Designing a nanobody against a DUF433 domain-containing protein

A lone arginine sits in a loop among the tryptophans, acidic residues and small hydrophobic side chains of this binding site. The target is a DUF433 domain-containing protein from Cyanophyceae, possibly just one domain of it, and the binder is a nanobody. Every structure and every change in binding described here is computed, not measured.

The target sequence: MTLQELQERVLQLPLQDRWQLVQQLLGSIQQETLEIGLPLNDEQAFPQIQYWTGTSGQANASIKGTGIRVQTIVIANTEWAWDVNKIAEEYDLSPAQVAEALRFYEAHKAEINDAISSGVALEAAAIHA

The starting nanobody: QVQLVESGGGLVQAGGSLRLSCAASGLTFSRRPTGWFRQAPGKEREFVAAILPKSYTKYADSVKGRFTISRDNSKNTQYLQMNSLKPEDTAVYYCAADGVDDSVNSDEELYWGQGTQVTVSS

Computed backbone of the complex, before any changes:
């Protein structure tokens, strides 16, 4: 089966099935990209993560539509030892959003660790106390 | 426009108690992490306590067991109950709220109140 034939079949699926395939394909690409180090732009690899710049001038990676920063998720996972489901419950997020933030961290460790050290989020300040 | 207004500070003897309040307008405390920080003269501002949207709480080690953070969602107000106060607790106490949620497009990383002075005499 050619790629074009596969694409034609996929486009005939119901909208919900197409959405599910997109989510699974993005997860597969993200995992393989991390394993082999192949560069991929952040929009393609992490569609639920966005950047915004606050009054400090620091770029903040956060979950789209929520304002919850990736560093917040990372602190809860690493310092508080919360799993994905616990974090999702406490921050009113989906497990998929939390898992993507943790994958984003694995790809951007230096950046997120620097953000945690700067203490701009409430949870980061708690570590430094 | 976001505004956080603290109250309840003052002078108290060591071993005493105070309750701080922070009322918010322009944002909803229950939708974001919120908390309290303090700054003593000549020191950097330090974390005291936080409360998460589902009411999980975190405390600085120096205040655990003595301070309790809580929230009244119907009044859009958070509280810091401070018991067994020590002279080391003397500081300006600031209410803080995370600036970004799904209902607010904000330029601020954190919103801060004006501060309320707490002085603990020996």
């Amino acid at each position: 089966m050619t790629l074009q034939e596969l694409q034609e079949r996929v486009l005939q699926l119901p909208l919900q099935d197409r959405w599910q395939l997109v989510q699974q394909l993005l997860g597969s690409i993200q995992q393989e990209t991390l394993e082999i180090g192949l560069p991929l732009n952040d929009e393609q690899a992490f569609p639920q993560i966005q950047y915004w710049t606050g009054t400090s001038g620091q770029a903040n990676a956060s979950i789209k539509g929520t304002g919850i920063r990736v560093q917040t998720i990372v602190i809860a996972n690493t310092e508080w030892a919360w799993d994905v489901n616990k974090i999702a419950e406490e921050y009113d997020l989906s497990p998929a959003q939390v898992a993507e933030a943790l994958r984003f961290y694995e790809a951007h460790k230096a950046e997120i660790n620097d953000a945690i050290s700067s203490g701009v989020a409430l949870e980061a300040a708690a570590i430094h106390a | 426009q976001v505004q956080l207004v603290e109250s309840g500070g003052g002078l108290v003897q060591a071993g005493g108690s105070l309750r701080l309040s922070c009322a918010a307008s322009g944002l909803t405390f229950s939708r974001r992490p919120t908390g309290w920080f303090r700054q003593a003269p000549g020191k950097e501002r330090e974390f005291v306590a936080a409360i998460l949207p589902k009411s999980y709480t975190k405390y600085a080690d120096s205040v655990k067991g003595r301070f309790t953070i809580s929230r009244d969602n119907s009044k859009n107000t958070q509280y810091l109950q401070m018991n067994s106060l020590k002279p080391e607790d003397t500081a300006v106490y600031y209410c803080a709220a995370d600036g970004v949620d799904d209902s607010v497009n904000s330029d601020e990383e954190l919103y801060w109140g004006q501060g309320t002075q707490v002085t603990v005499s020996s």

Residues are numbered sequentially along each chain, without an antibody numbering scheme. At the outset, the binder's CDR2 lies against target W80, W82 and E89 to D92. Its CDR3 reaches target W52 and that arginine, R69, while framework residues F37 and F47 cover the target helix bearing L122. Each design is compared with the parent sequence, meaning the best one so far.

1. Is the design with L110→Y, in CDR3, predicted to bind less well than the parent sequence? No, about as well. The leucine rests against target V120 and L122. Tyrosine keeps both, adds A121 and hydrogen bonds to the backbone of all three, while binder P33 loses touch with target Y91. The extra contacts bring no clear gain, and the leucine stays.

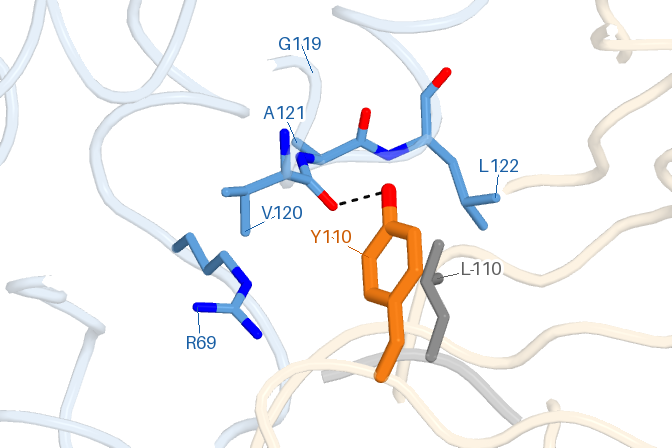
L110→Y beside target V120, A121 and L122, with the old side chain in gray, the new one in orange and target residues in blue. Each close-up shows one of several predicted models, with close polar atoms joined by dashes; only those that persist from model to model count as bonds in the text.

2. Does E109→T, also in CDR3, strengthen the binder's modelled hold? Yes, it does. The glutamate lies against target W52 and G54 and hydrogen bonds to S56 and R69, whereas threonine only grazes N60, R69 and V120. Binder S106 gains a backbone hydrogen bond to target W52, but D107 and E108 lose theirs to target T55. Contacts alone hardly explain the gain; perhaps a carboxylate is costly to strip of water here. E109→T enters the parent sequence.

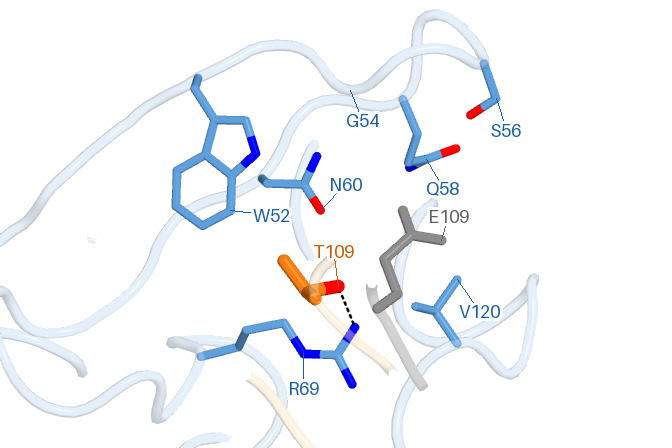
E109→T with target W52, G54, S56, N60, R69 and V120.

3. Would R31→F, in CDR1, be expected to raise or lower binding? Lower it, and by a lot. The arginine only brushes target G65 and I68, yet with phenylalanine no reliable bound arrangement emerges. Such light contacts do not explain the loss, though a rigid, oily ring may be a poor substitute for a flexible, charged chain. R31 stays.

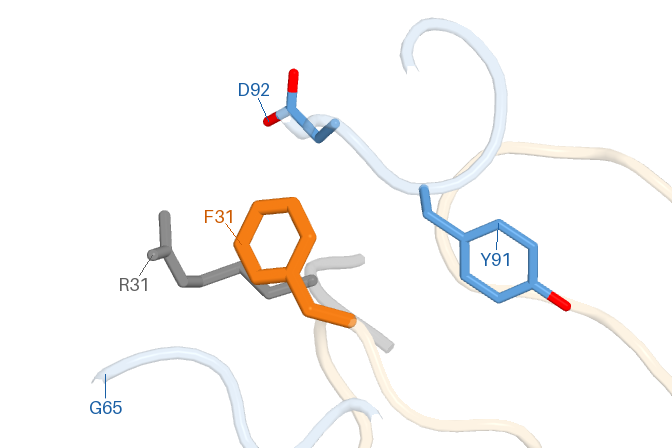
R31→F with target G65, Y91 and D92.

4. Do K54→R in CDR2 and T109→Y in CDR3 together make a weaker predicted binder? Yes, much weaker. In the parent sequence, K54 forms a salt bridge with target D92 and a backbone hydrogen bond with E90, and T109 sits lightly against target R69. The new design has no dependable placement on the target. Arginine keeps the charge but changes its shape, and tyrosine adds considerable bulk, so either could be responsible. Neither is kept.

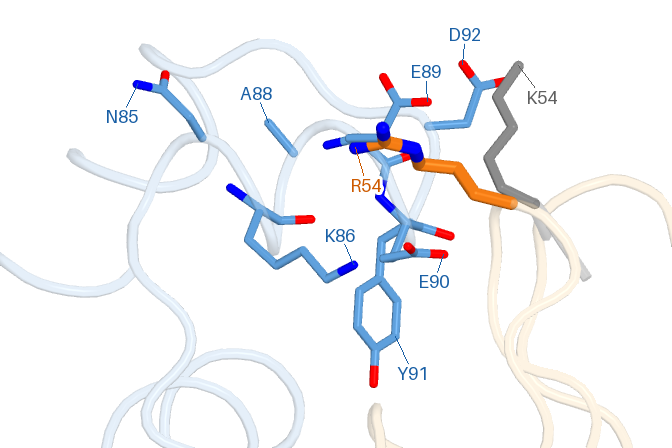
K54→R, laid onto the earlier design's pose, near target E89, E90, Y91 and D92.

5. Does P53→S, in CDR2, improve or worsen predicted binding? It improves it greatly. Proline touches only target Y91, while serine nestles against W82, E90 and Y91 and hydrogen bonds to E90. Binder L52 gives up packing on target W82 and Y91, but R31 now lies against target I68 and bonds to the backbone of D92. Proline cannot donate a hydrogen bond, so a small donor plausibly suits this acidic spot better. P53→S joins the parent sequence.

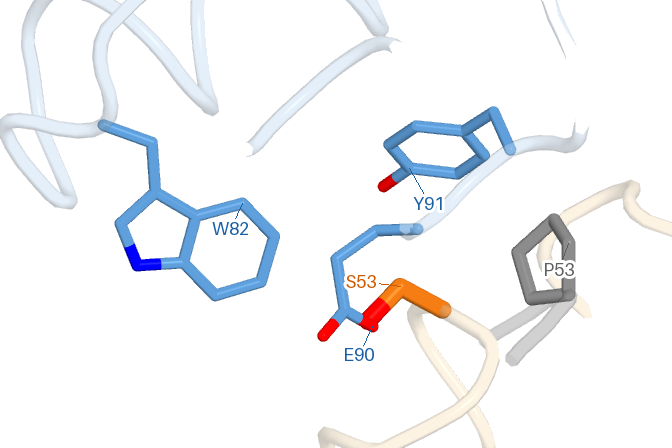
P53→S, with the old binder laid onto the new pose, beside target W82, E90 and Y91.

6. Is the design with Y56→F in CDR2 and G99→R in CDR3 expected to bind less well than the parent sequence? Yes, less well. Phenylalanine lies on target W80 and W82 just as tyrosine does. Glycine skims target G67 and R69, and the new arginine bonds to R69 through its backbone, while binder D98 loses its salt bridge to R69 and its contact with L122. Putting one positive charge near another is a plausible cause, but this design cannot separate the mutations. Both are dropped.

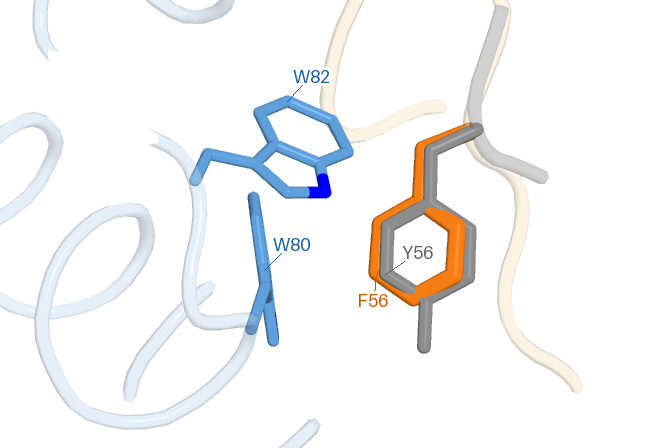
Y56→F beside target W80 and W82.

7. Does G35→A, in CDR1, tighten the computed grip on the target? No, it stays roughly where it is. Glycine hardly reaches target L122, and alanine's methyl group settles against it. Elsewhere, binder D107 trades a hydrogen bond with target S56 for one with Q58. There seems to be room for a methyl but little reward, so G35 remains.

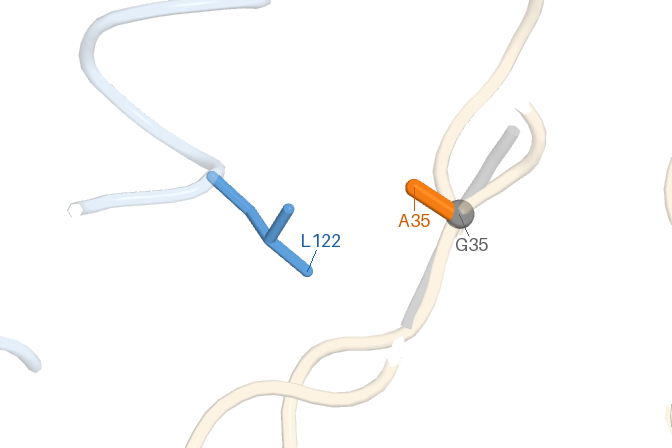
G35→A beside target L122.

8. Relative to the parent sequence, would N105→Y in CDR3 be expected to raise or lower binding? Neither, most likely. Asparagine makes glancing contact with target W52, and tyrosine lies against both W52 and Q50. Binder D107 and T109 also gain hydrogen bonds, though D107 loses packing on target T55. An aromatic ring is a natural partner for tryptophan, but the added contacts yield no clear benefit, and the mutation is left behind.

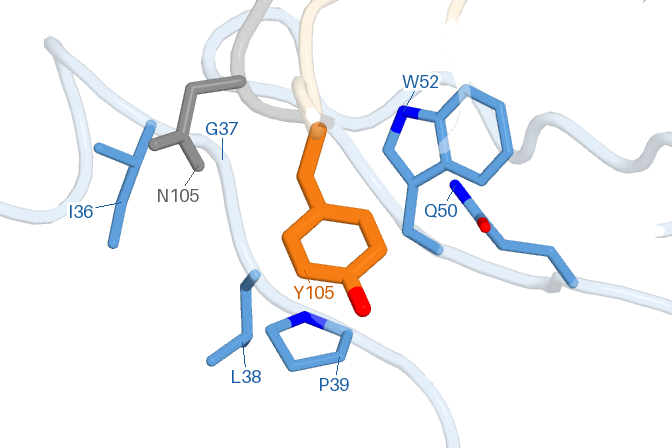
N105→Y with target Q50 and W52.

9. Does S53→R, in CDR2, make this a weaker binder in the prediction? Yes, far weaker. Arginine might seem a good match for target E90, but it lies against I68 and Y91 instead, abandoning serine's contacts with E90 and W82. The binder shifts, R31 loses target I68 and D92, and L52 loses its backbone hydrogen bond to target Y91. The long side chain probably cannot fit where serine does, so S53 stays.

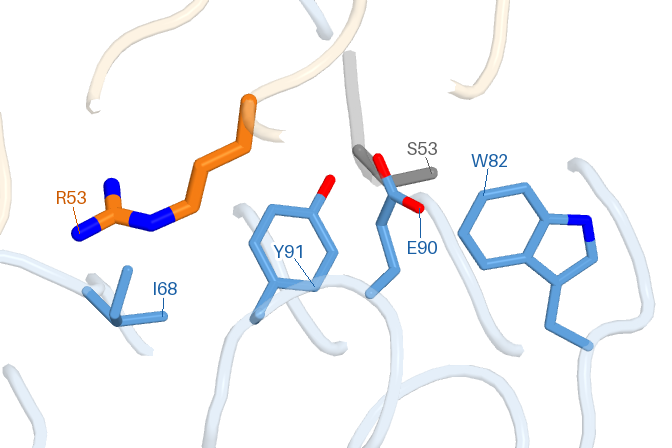
S53→R with target I68, W82, E90 and Y91.

10. Does T109→D, in CDR3, improve or worsen modelled binding? It worsens it. Threonine now rests on target R69, whereas aspartate hydrogen bonds to S56 and N60, bonds to R69 through its backbone and touches V120. Meanwhile binder L52 and D98 both lose contact with target L122. Both acids tried here trail threonine, which suggests that their hydrogen bonds do not repay the cost of burying a charge. T109 is retained.

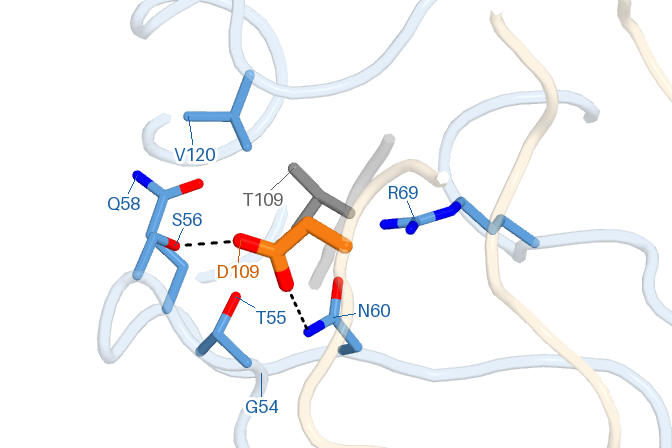
T109→D with target S56, N60, R69 and V120.

11. Is the R32→Q design, altered in CDR1, predicted to bind less well than the parent sequence? No, about equally well. Arginine hydrogen bonds to the backbone of target G67, while glutamine merely grazes G67 and I68. That bond and the positive charge appear dispensable, but with no gain the parent sequence is unchanged.

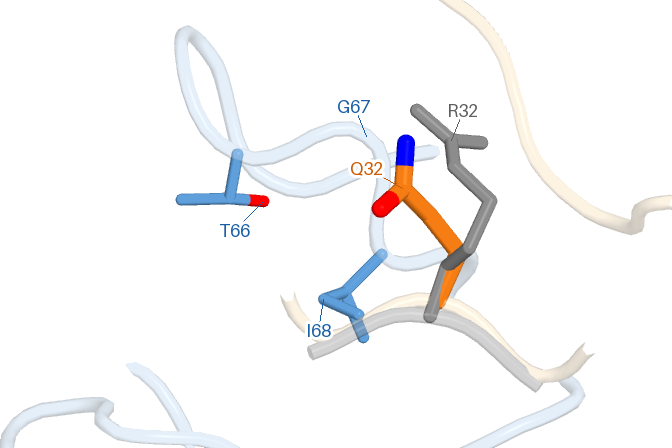
R32→Q with target T66, G67 and I68.

12. Do Y56→E in CDR2 and T109→W in CDR3 strengthen predicted binding? No, it becomes far weaker, and no trustworthy complex emerges. In the parent sequence, Y56 covers target W80 and W82, and T109 lies against target R69. Glutamate replaces an aromatic surface with a charge, and tryptophan may overcrowd the space by R69. Either could do the damage, and neither is carried forward.

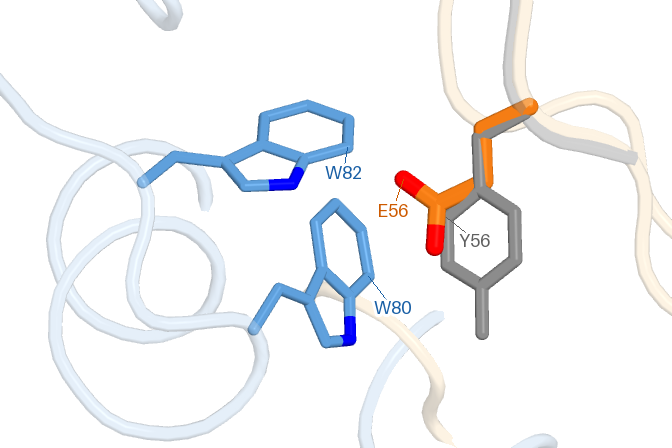
Y56→E, laid onto the earlier design's pose, beside target W80 and W82.

13. Would V100→I, in CDR3, be expected to raise or lower binding? Lower it, and sharply. Valine sits against target W52, but isoleucine finds no lasting contact, and the binder takes up a different position. The difference is a single carbon, which suggests a snug fit around the valine. V100 stays.

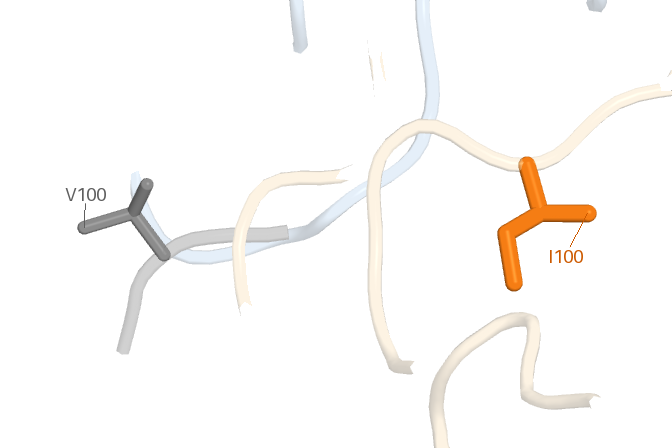
V100→I, with the old binder laid onto the new pose and no target residue close enough to be drawn.

14. Does G99→S, in CDR3, make a weaker computed binder? Yes, weaker. Glycine only just meets target G67 and R69. Serine adds a hydrogen bond to R69, but binder D98 loses contact with target L122, as it does in the design carrying G99→R. The loop may need glycine's small size or backbone freedom, and G99 is kept.

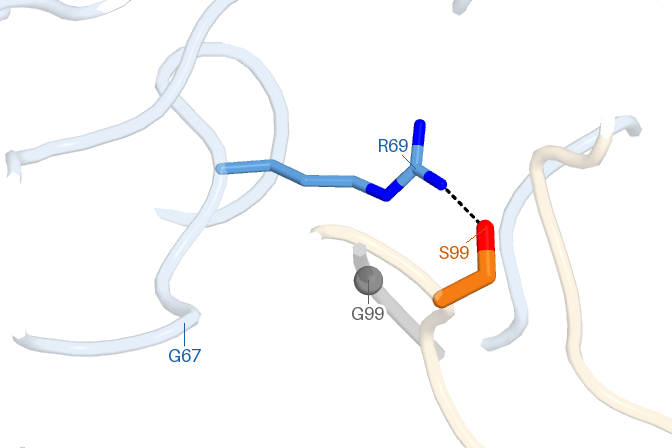
G99→S with target G67 and R69.

15. Does S53→W, in CDR2, improve or worsen predicted binding? It worsens it severely. Like arginine, tryptophan lies against target I68 and Y91 and gives up serine's contacts with W82 and E90. Binder R31 and L52 again lose their hydrogen bonds to target D92 and Y91, although K58 gains contact with target W80. Two chemically different large residues do similar harm, which points to size as the problem. Serine remains.

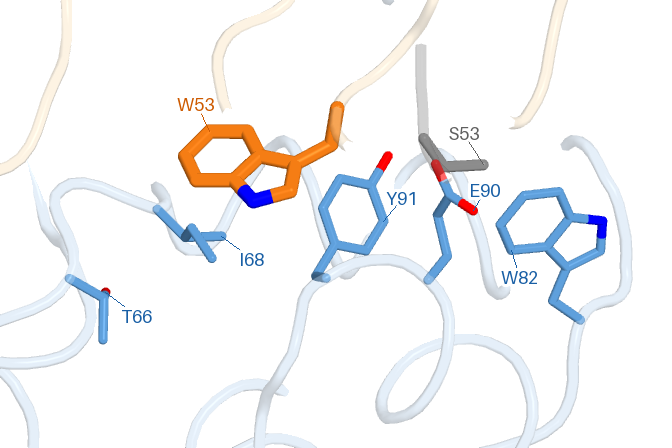
S53→W with target I68, W82, E90 and Y91.

16. Is the design with R32→Q in CDR1 and D101→V in CDR3 expected to bind less well than the parent sequence? No, it is predicted to bind better. Glutamine again gives up the hydrogen bond to target G67 and only brushes I68, and neither aspartate nor valine at 101 makes a lasting contact. Binder D98 gains target A121, while L52 loses target L122. Since R32→Q alone is neutral, the gain seems to need D101→V, by itself or in combination, though the contacts do not show why. Both mutations are kept.

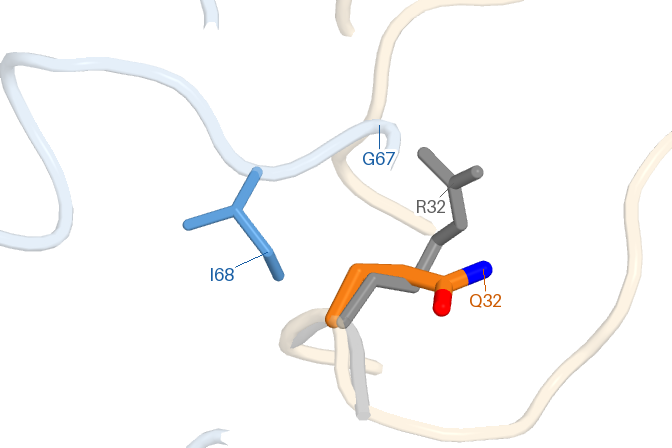
R32→Q beside target G67 and I68.

That design is the best overall. It carries R32→Q, P53→S, D101→V and E109→T, has a confidently modelled interface, and is predicted to bind far better than the starting nanobody.

The final sequence: QVQLVESGGGLVQAGGSLRLSCAASGLTFSRQPTGWFRQAPGKEREFVAAILSKSYTKYADSVKGRFTISRDNSKNTQYLQMNSLKPEDTAVYYCAADGVVDSVNSDETLYWGQGTQVTVSS

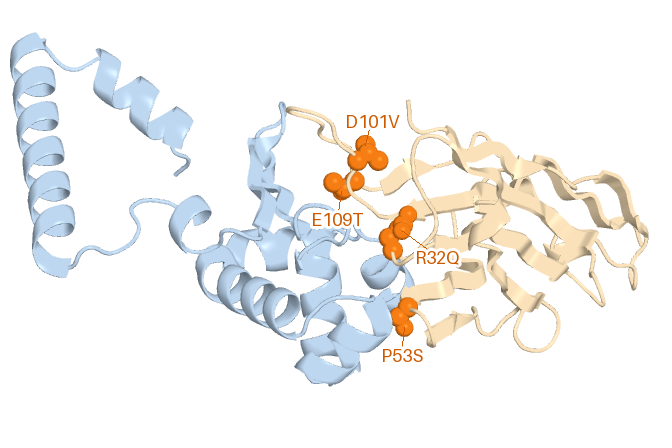
The whole final complex, with the target in pale blue, the binder in pale orange and the side chains that differ from the start as orange spheres.

So what does this target want from a binder? In CDR2, the predictions favor a small hydrogen-bond donor at 53, facing target E90. Around it, the best design has K54 pairing with target D92, S55 bonding to E90, and Y56 covering W80 and W82. In CDR1 they favor arginine over phenylalanine at 31, which reaches target I68, Y91 and the backbone of D92. In CDR3 they favor glycine at 99, valine at 100 against target W52, and a small, uncharged threonine at 109 against R69, with valine at 101 favored at least alongside Q32. Binder F37, F47 and L110 supply hydrophobic cover for the target helix that starts at L122.

The predictions argue against bulk at binder position 53, acids at 109, side chains at 99 and even slight enlargement at 100. Aromatics at 109 are suspect too, though they appear only alongside other mutations. Added contacts at 35, 105 and 110 bring no clear predicted gain, so compact side chains that fit appear to matter more than extra contacts.